Q: The target is a colicin D immunity protein domain-containing protein from Nitrospira sp.

Target sequence: MNYRTQLMKRIEALLSGQCSVEEFRENYYYYFLEEVPDDALDDDELYFFGDIQEMLDQTADDLDEEHRKHGWMSNEEYIAWVRKDLEAFLMGKYDPSGKEK

Starting antibody Fv, each chain numbered sequentially: VH: QVQLKESGPGLVAPSQSLSITCTVSGLSRTFEEVNWVRQPPGKGLEWLGMIFGSDIKLYNSTLKSRLSISKDNSKSQIFLKMNSLQTIDDARYYCVRVVRLRFGDVYWGQGTLVTVSA VL: QAVVTQESALTTSPGETVTLTCRSSTGARRNYRGKNWVQEKPDHLFTGLIGARSNRFPGVPARFSGSLIGDKAALTITGAQTEDEAIYFCALGRRRRHVFGGGTKLTVL

A: All structures are computed, and each effect reflects a model's rating of the interface rather than a measurement.

Q: What comes of asparagine in place of heavy Phe31, tyrosine in place of heavy Leu58 and valine in place of light Arg33?

A: Phe31 rests against target Ala60, His67 and Trp72, and Leu58 against target Leu33 and Glu34. Arg33 forms salt bridges with target Asp51 and Glu54. Predicted binding is weaker, so the starting design remains the template. The pose changes, Asn31 loses contact, Tyr58 only grazes Glu34, and valine cannot pair with acids. Any of these could contribute.

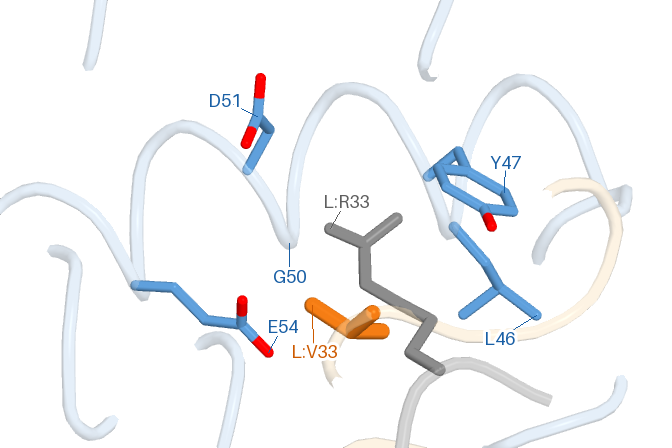
Valine in place of light Arg33 near target Asp51 and Glu54, with the old side chain gray, the new orange and target residues blue. The close-ups each come from a single predicted structure, whose polar contacts are dashed; some don't hold up in repeat predictions, and the text doesn't count them.

Q: And asparagine in place of heavy Arg29, with arginine in place of light Lys35?

A: Arg29 brushes target His67, and Lys35 pairs with target Glu100. Predicted binding is unchanged, and the template stays. Asn29 makes no contact, while Arg35 hydrogen-bonds to Glu100's backbone, perhaps an even trade.

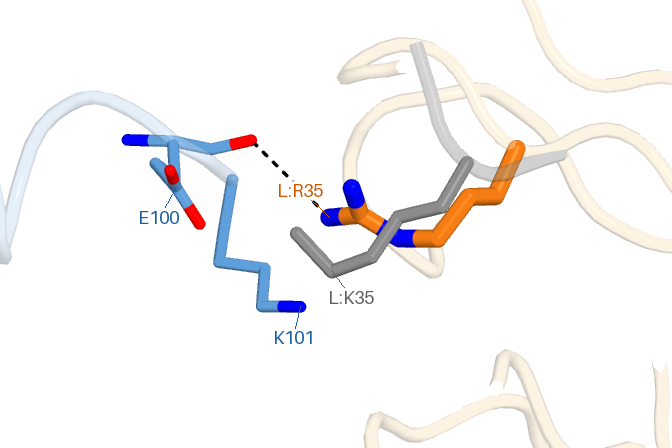
Arginine in place of light Lys35, beside target Glu100 and Lys101.

Q: What about asparagine in place of heavy Phe52 and lysine in place of light Arg95?

A: Phe52 lies against target Asp57. Arg95 binds target Asp38 and the backbone of target Phe32 and Val36. Predicted affinity holds level, so neither is kept. In a shifted pose, Asn52 hydrogen-bonds to Asp57, and lysine, also positive, preserves arginine's contacts.

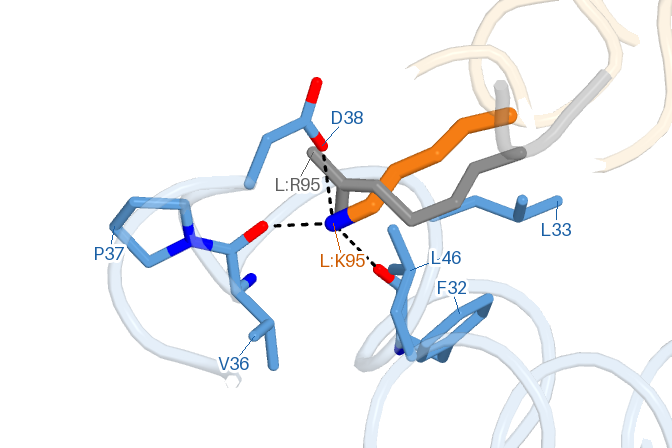
Lysine in place of light Arg95, with target Phe32, Val36 and Asp38.

Q: Suppose we put aspartate in place of heavy Ile56, phenylalanine in place of heavy Leu101 and threonine in place of light Arg53?

A: Ile56 touches target Tyr29 and Tyr30, Leu101 touches target Glu66, His67 and His70, and Arg53 pairs with target Glu54. The combination is expected to hurt and is dropped. The pose shifts: Asp56 pairs with target Arg25 but nears target Asp57, Phe101 meets target Gln58 and His70, and Thr53 loses contact. No single cause stands out.

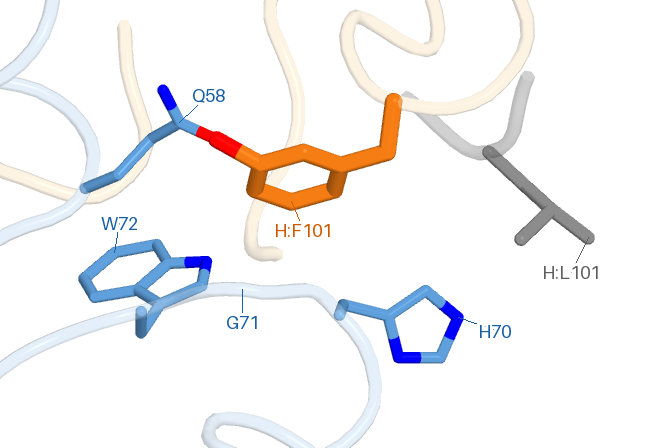
Phenylalanine in place of heavy Leu101 near target Gln58 and His70, with the old binder overlaid on the new pose.

Q: How about proline in place of heavy Gly53 and phenylalanine in place of heavy Ser54?

A: Neither original CDR-H2 residue has a steady contact. This design is predicted to bind more tightly and becomes the template. Phe54 packs against target Arg25 and Ala60, plausibly burying unused surface. Pro53 makes no contact but may stiffen the loop.

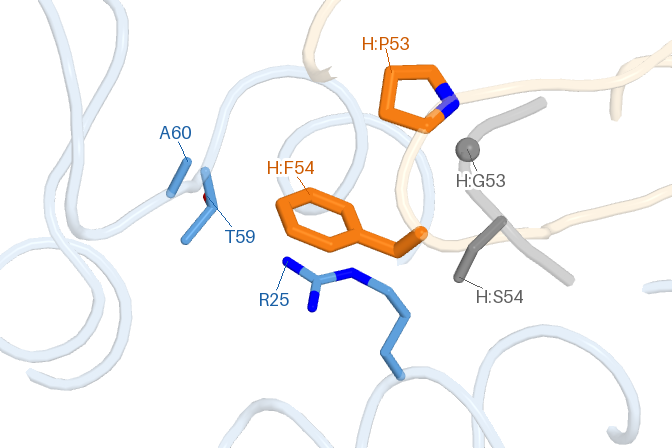
Proline in place of heavy Gly53 and phenylalanine in place of heavy Ser54, near target Arg25 and Ala60.

Q: What of isoleucine in place of heavy Phe31 and phenylalanine in place of light Tyr32?

A: Phe31 contacts target Ala60, Leu63, His67 and Trp72, while Tyr32 skims target Tyr47. These mutations are expected to reduce affinity and are discarded. Neither replacement holds a contact, and the lost packing at heavy 31 may matter here.

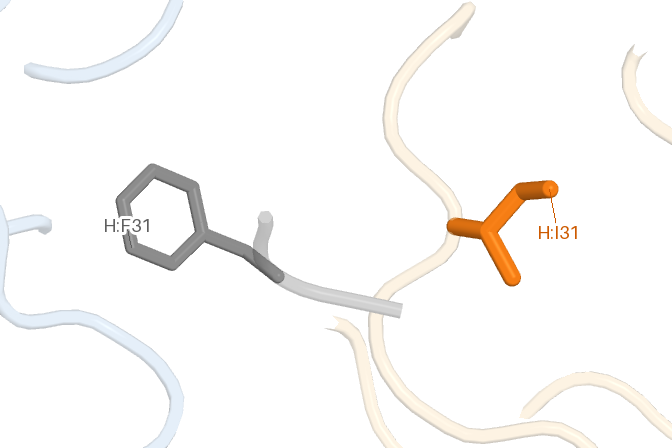
Isoleucine in place of heavy Phe31, with the old binder overlaid on the new pose and no target residue close enough to draw.

Q: And leucine in place of heavy Arg102, with tyrosine in place of light Asn31?

A: Arg102 leans on target His70, and Asn31 grazes target Asp43, Leu46 and Tyr47. Predicted binding is much the same, leaving the template in place. Neither new residue engages the target, suggesting the old contacts contribute little.

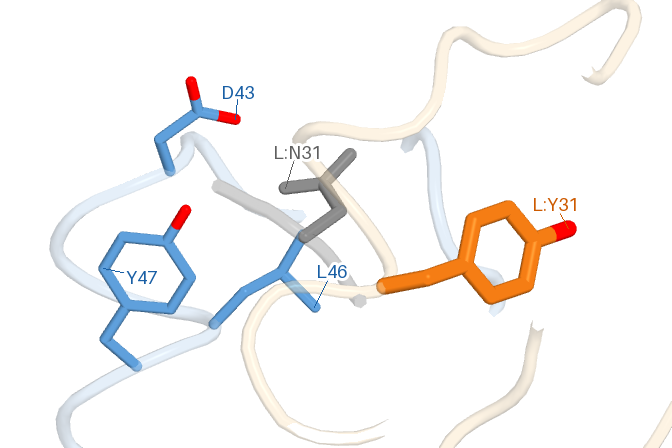
Tyrosine in place of light Asn31, near target Asp43, Leu46 and Tyr47.

Q: What about asparagine in place of heavy Phe52, aspartate in place of heavy Ile56 and tyrosine in place of light Arg94?

A: Phe52 touches target Asp57, Ile56 touches target Arg25, Tyr29 and Tyr30, and Arg94 pairs with target Asp38. Predicted binding is much stronger, making this the template. The pose shifts. Asn52 hydrogen-bonds to Tyr29 and Asp57, and Asp56 to Tyr30, despite Asp57's nearby negative charge. Tyr94 bonds to Asp38's backbone and packs against target Leu46. Both heavy mutations appeared earlier in designs with no gain, so context probably matters.

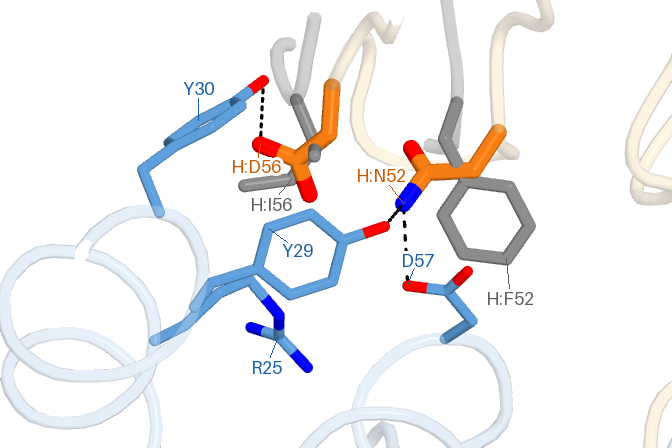
Asparagine in place of heavy Phe52 and aspartate in place of heavy Ile56, with target Tyr29, Tyr30 and Asp57.

Q: Then arginine in place of heavy Asn52 and threonine in place of heavy Pro53?

A: Asn52 bonds to target Tyr29 and Asp57, and Pro53 now meets target Trp72. Predicted affinity falls sharply, so the template stands. Arg52 keeps the Tyr29 bond and pairs with Asp57, and Thr53 still touches Trp72. However, the pose moves and heavy Phe31 leaves target Glu66, His67 and His70, which may outweigh the salt bridge.

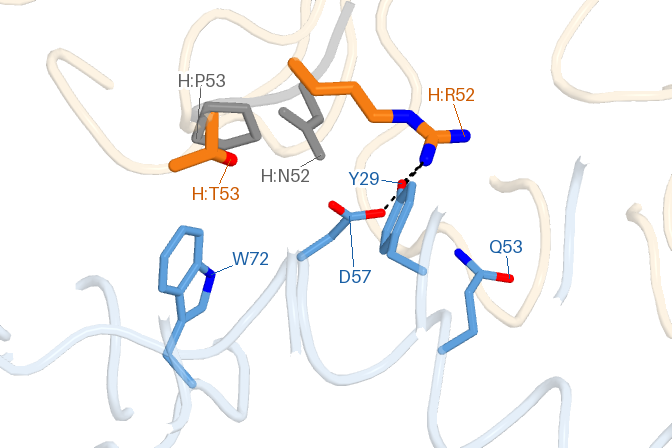
Arginine in place of heavy Asn52 and threonine in place of heavy Pro53, near target Tyr29, Asp57 and Trp72.

Q: What follows from asparagine in place of heavy Leu58 and phenylalanine in place of light Tyr94?

A: Leu58 covers target Leu33 and Glu34, and Tyr94 contacts target Asp38 and Leu46. The design is predicted to bind far more weakly and is set aside. Asn58 loses contact, while Phe94 still packs but lacks the hydroxyl for bonding to Asp38's backbone. Either loss could be responsible.

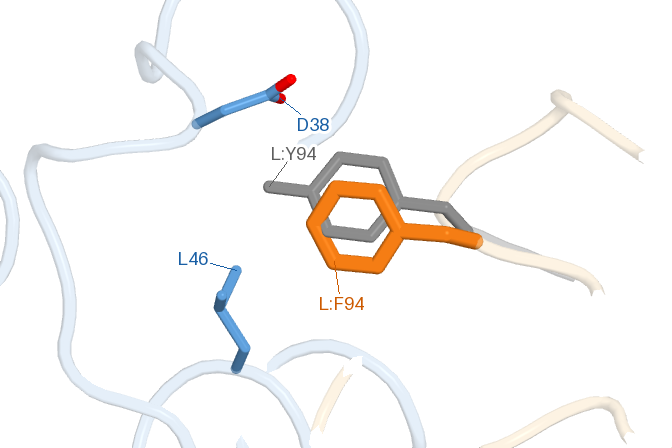
Phenylalanine in place of light Tyr94, beside target Asp38 and Leu46.

Q: And isoleucine in place of heavy Asn52, with arginine in place of heavy Leu58?

A: Asn52 bonds to target Tyr29 and Asp57, and Leu58 meets target Leu33 and Glu34. This pair is expected to hurt badly and is not kept. Isoleucine's side chain cannot hydrogen-bond, and Arg58 finds no partner, even with Glu34 available. Both losses plausibly loosen CDR-H2.

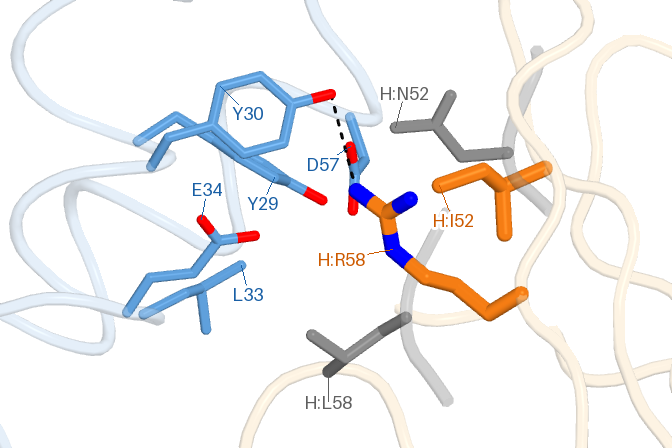
Isoleucine in place of heavy Asn52 and arginine in place of heavy Leu58, with target Tyr29, Leu33, Glu34 and Asp57.

Q: How about leucine in place of heavy Phe31 and lysine in place of light Arg95?

A: Phe31 touches target Glu66, His67, His70 and Trp72. Arg95 binds target Phe32, Val36 and Asp38. Predicted binding is unchanged, as is the template. Leu31 retains most of the packing. Lys95 loses the Asp38 salt bridge but still contacts Phe32 and Val36, which apparently suffices.

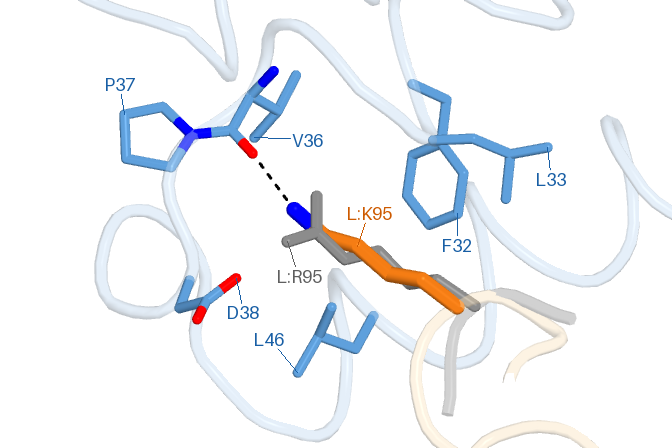
Lysine in place of light Arg95, near target Phe32, Val36 and Asp38.

Q: What of aspartate in place of heavy Phe31 and leucine in place of heavy Phe103?

A: Phe31 sits against that same patch, and Phe103 against target Glu100. No clear change in affinity is predicted, so the template remains. Asp31 hydrogen-bonds to target His67, and Leu103 loses contact. This pose seems not to need either ring.

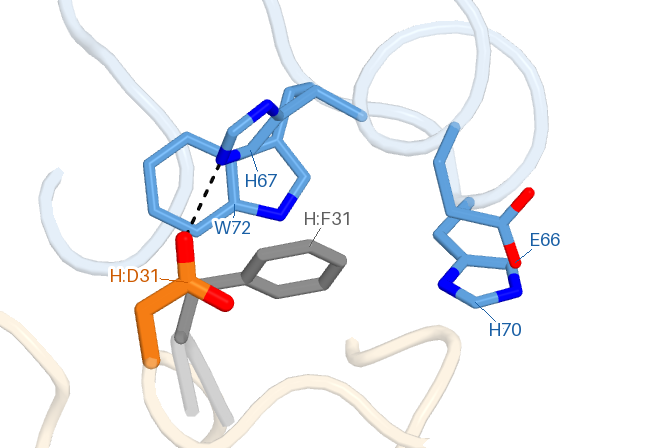
Aspartate in place of heavy Phe31, with target Glu66, His67, His70 and Trp72.

Q: Suppose we put methionine in place of heavy Phe54, threonine in place of light Arg53 and tyrosine in place of light Arg96?

A: Phe54 contacts target Arg25, Asp57, Ala60 and Trp72. Arg53 pairs with target Asp51 and Glu54, and Arg96 with Asp57. Predicted binding is greatly reduced, and the design is dropped. Met54 keeps the same neighbors, Thr53 has none, and Tyr96 hydrogen-bonds to target Gln53 and Asp57. Removing positive charge from this acidic helix is a likely cause.

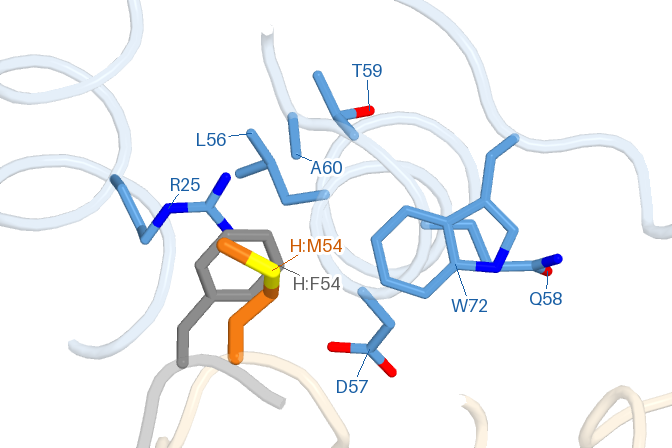
Methionine in place of heavy Phe54, among target Arg25, Asp57, Ala60 and Trp72.

Q: And glycine in place of heavy Asp55, with alanine in place of light Arg29?

A: Asp55 has no steady contact, and Arg29 makes a backbone hydrogen bond with target Tyr47. The mutations are expected to enhance affinity, and this becomes the template. Neither new residue touches the target, so direct contacts don't explain the gain. Elsewhere, light Lys35 bonds to Tyr47 and light Tyr94 to target Asp39's backbone.

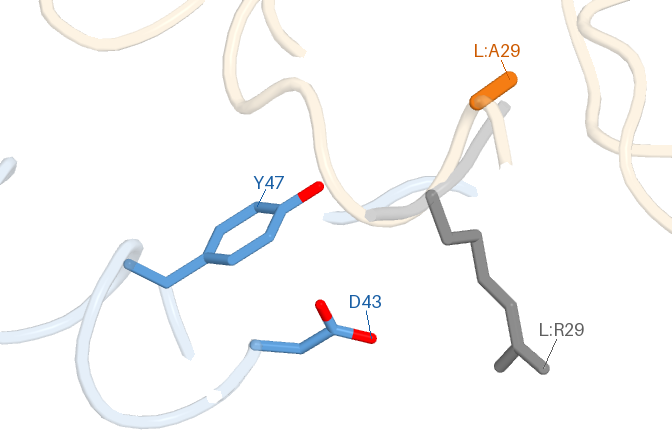
Alanine in place of light Arg29, near target Asp43 and Tyr47.

Q: What about isoleucine in place of heavy Glu32, histidine in place of heavy Arg102 and serine in place of light Arg96?

A: Glu32 grazes target His70, and Arg102 grazes target Glu54 and Trp81. Arg96 touches target Leu33 and Gln53 and pairs with target Asp57. Predicted binding is far weaker, so the template holds. Ile32 makes no contact, and His102 bonds to Glu54. Ser96 keeps only a Gln53 hydrogen bond, making the lost salt bridge a suspect.

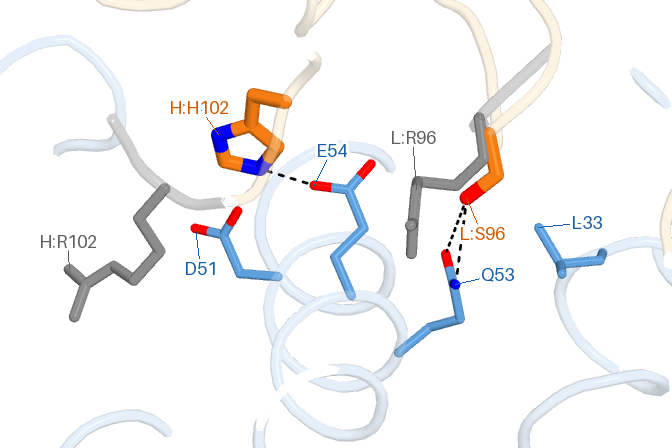
Histidine in place of heavy Arg102 and serine in place of light Arg96 near target Gln53 and Glu54, with the old binder overlaid on the new pose.

Q: And leucine in place of heavy Phe31, with serine in place of light Arg96?

A: Phe31 packs around target His67 and Trp72, and Arg96 pairs with target Asp57. A large loss of affinity is predicted, and neither is kept. Leu31 retains most contacts, as in the earlier neutral design, which points toward Ser96, too short and uncharged to replace that pairing.

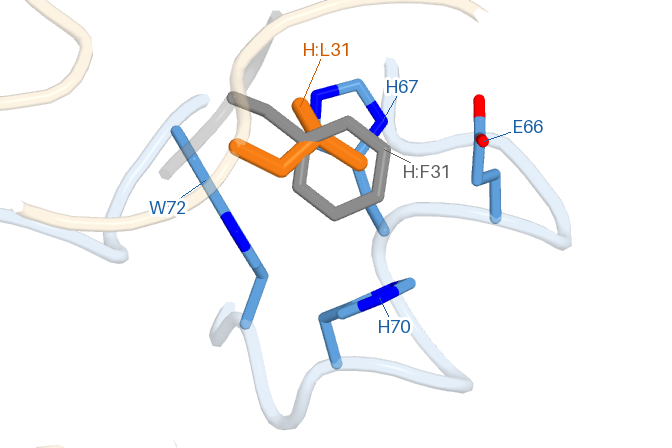
Leucine in place of heavy Phe31, beside target Glu66, His67, His70 and Trp72.

Q: Which design comes out best?

A: The current template, with heavy Asn52, Pro53, Phe54, Gly55 and Asp56, and light Ala29 and Tyr94. It is predicted to bind far more tightly than the start, with a confidently modelled interface.

Its sequence is: VH: QVQLKESGPGLVAPSQSLSITCTVSGLSRTFEEVNWVRQPPGKGLEWLGMINPFGDKLYNSTLKSRLSISKDNSKSQIFLKMNSLQTIDDARYYCVRVVRLRFGDVYWGQGTLVTVSA VL: QAVVTQESALTTSPGETVTLTCRSSTGAARNYRGKNWVQEKPDHLFTGLIGARSNRFPGVPARFSGSLIGDKAALTITGAQTEDEAIYFCALGYRRRHVFGGGTKLTVL

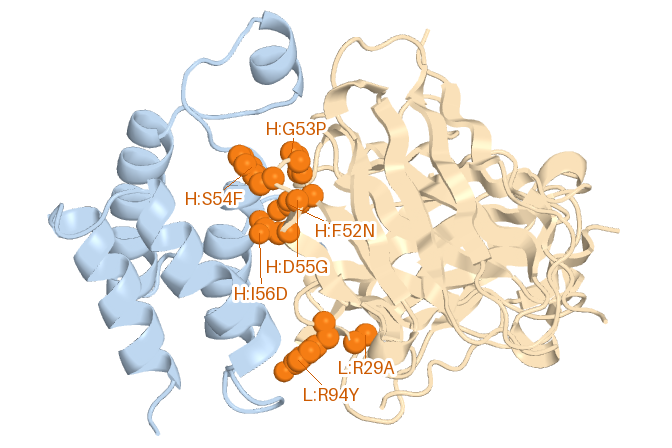
The final complex, with the target pale blue, the binder pale orange and side chains that differ from the start as orange spheres.

Q: What does this target want from a binder?

A: The predictions favor positive light-chain side chains facing its acids: Arg96 at target Asp57, Arg33 and Arg53 at target Asp51 and Glu54, and arginine or lysine at light 95. Light Tyr94 offers both packing and a hydroxyl for the target's Asp38 loop.

On the heavy chain, they favor small polar residues at 52 and 56 bonding to target Tyr29, Tyr30 and Asp57, a bulky hydrophobic residue at 54 near target Ala60 and Trp72, and leucine at 58 against target Leu33. Heavy 31 tolerates leucine or aspartate in the later pose.

They argue against removing light Arg96's charge, replacing heavy Leu58, or putting arginine or isoleucine at heavy 52. Because mutations always come in groups, each preference remains an inference.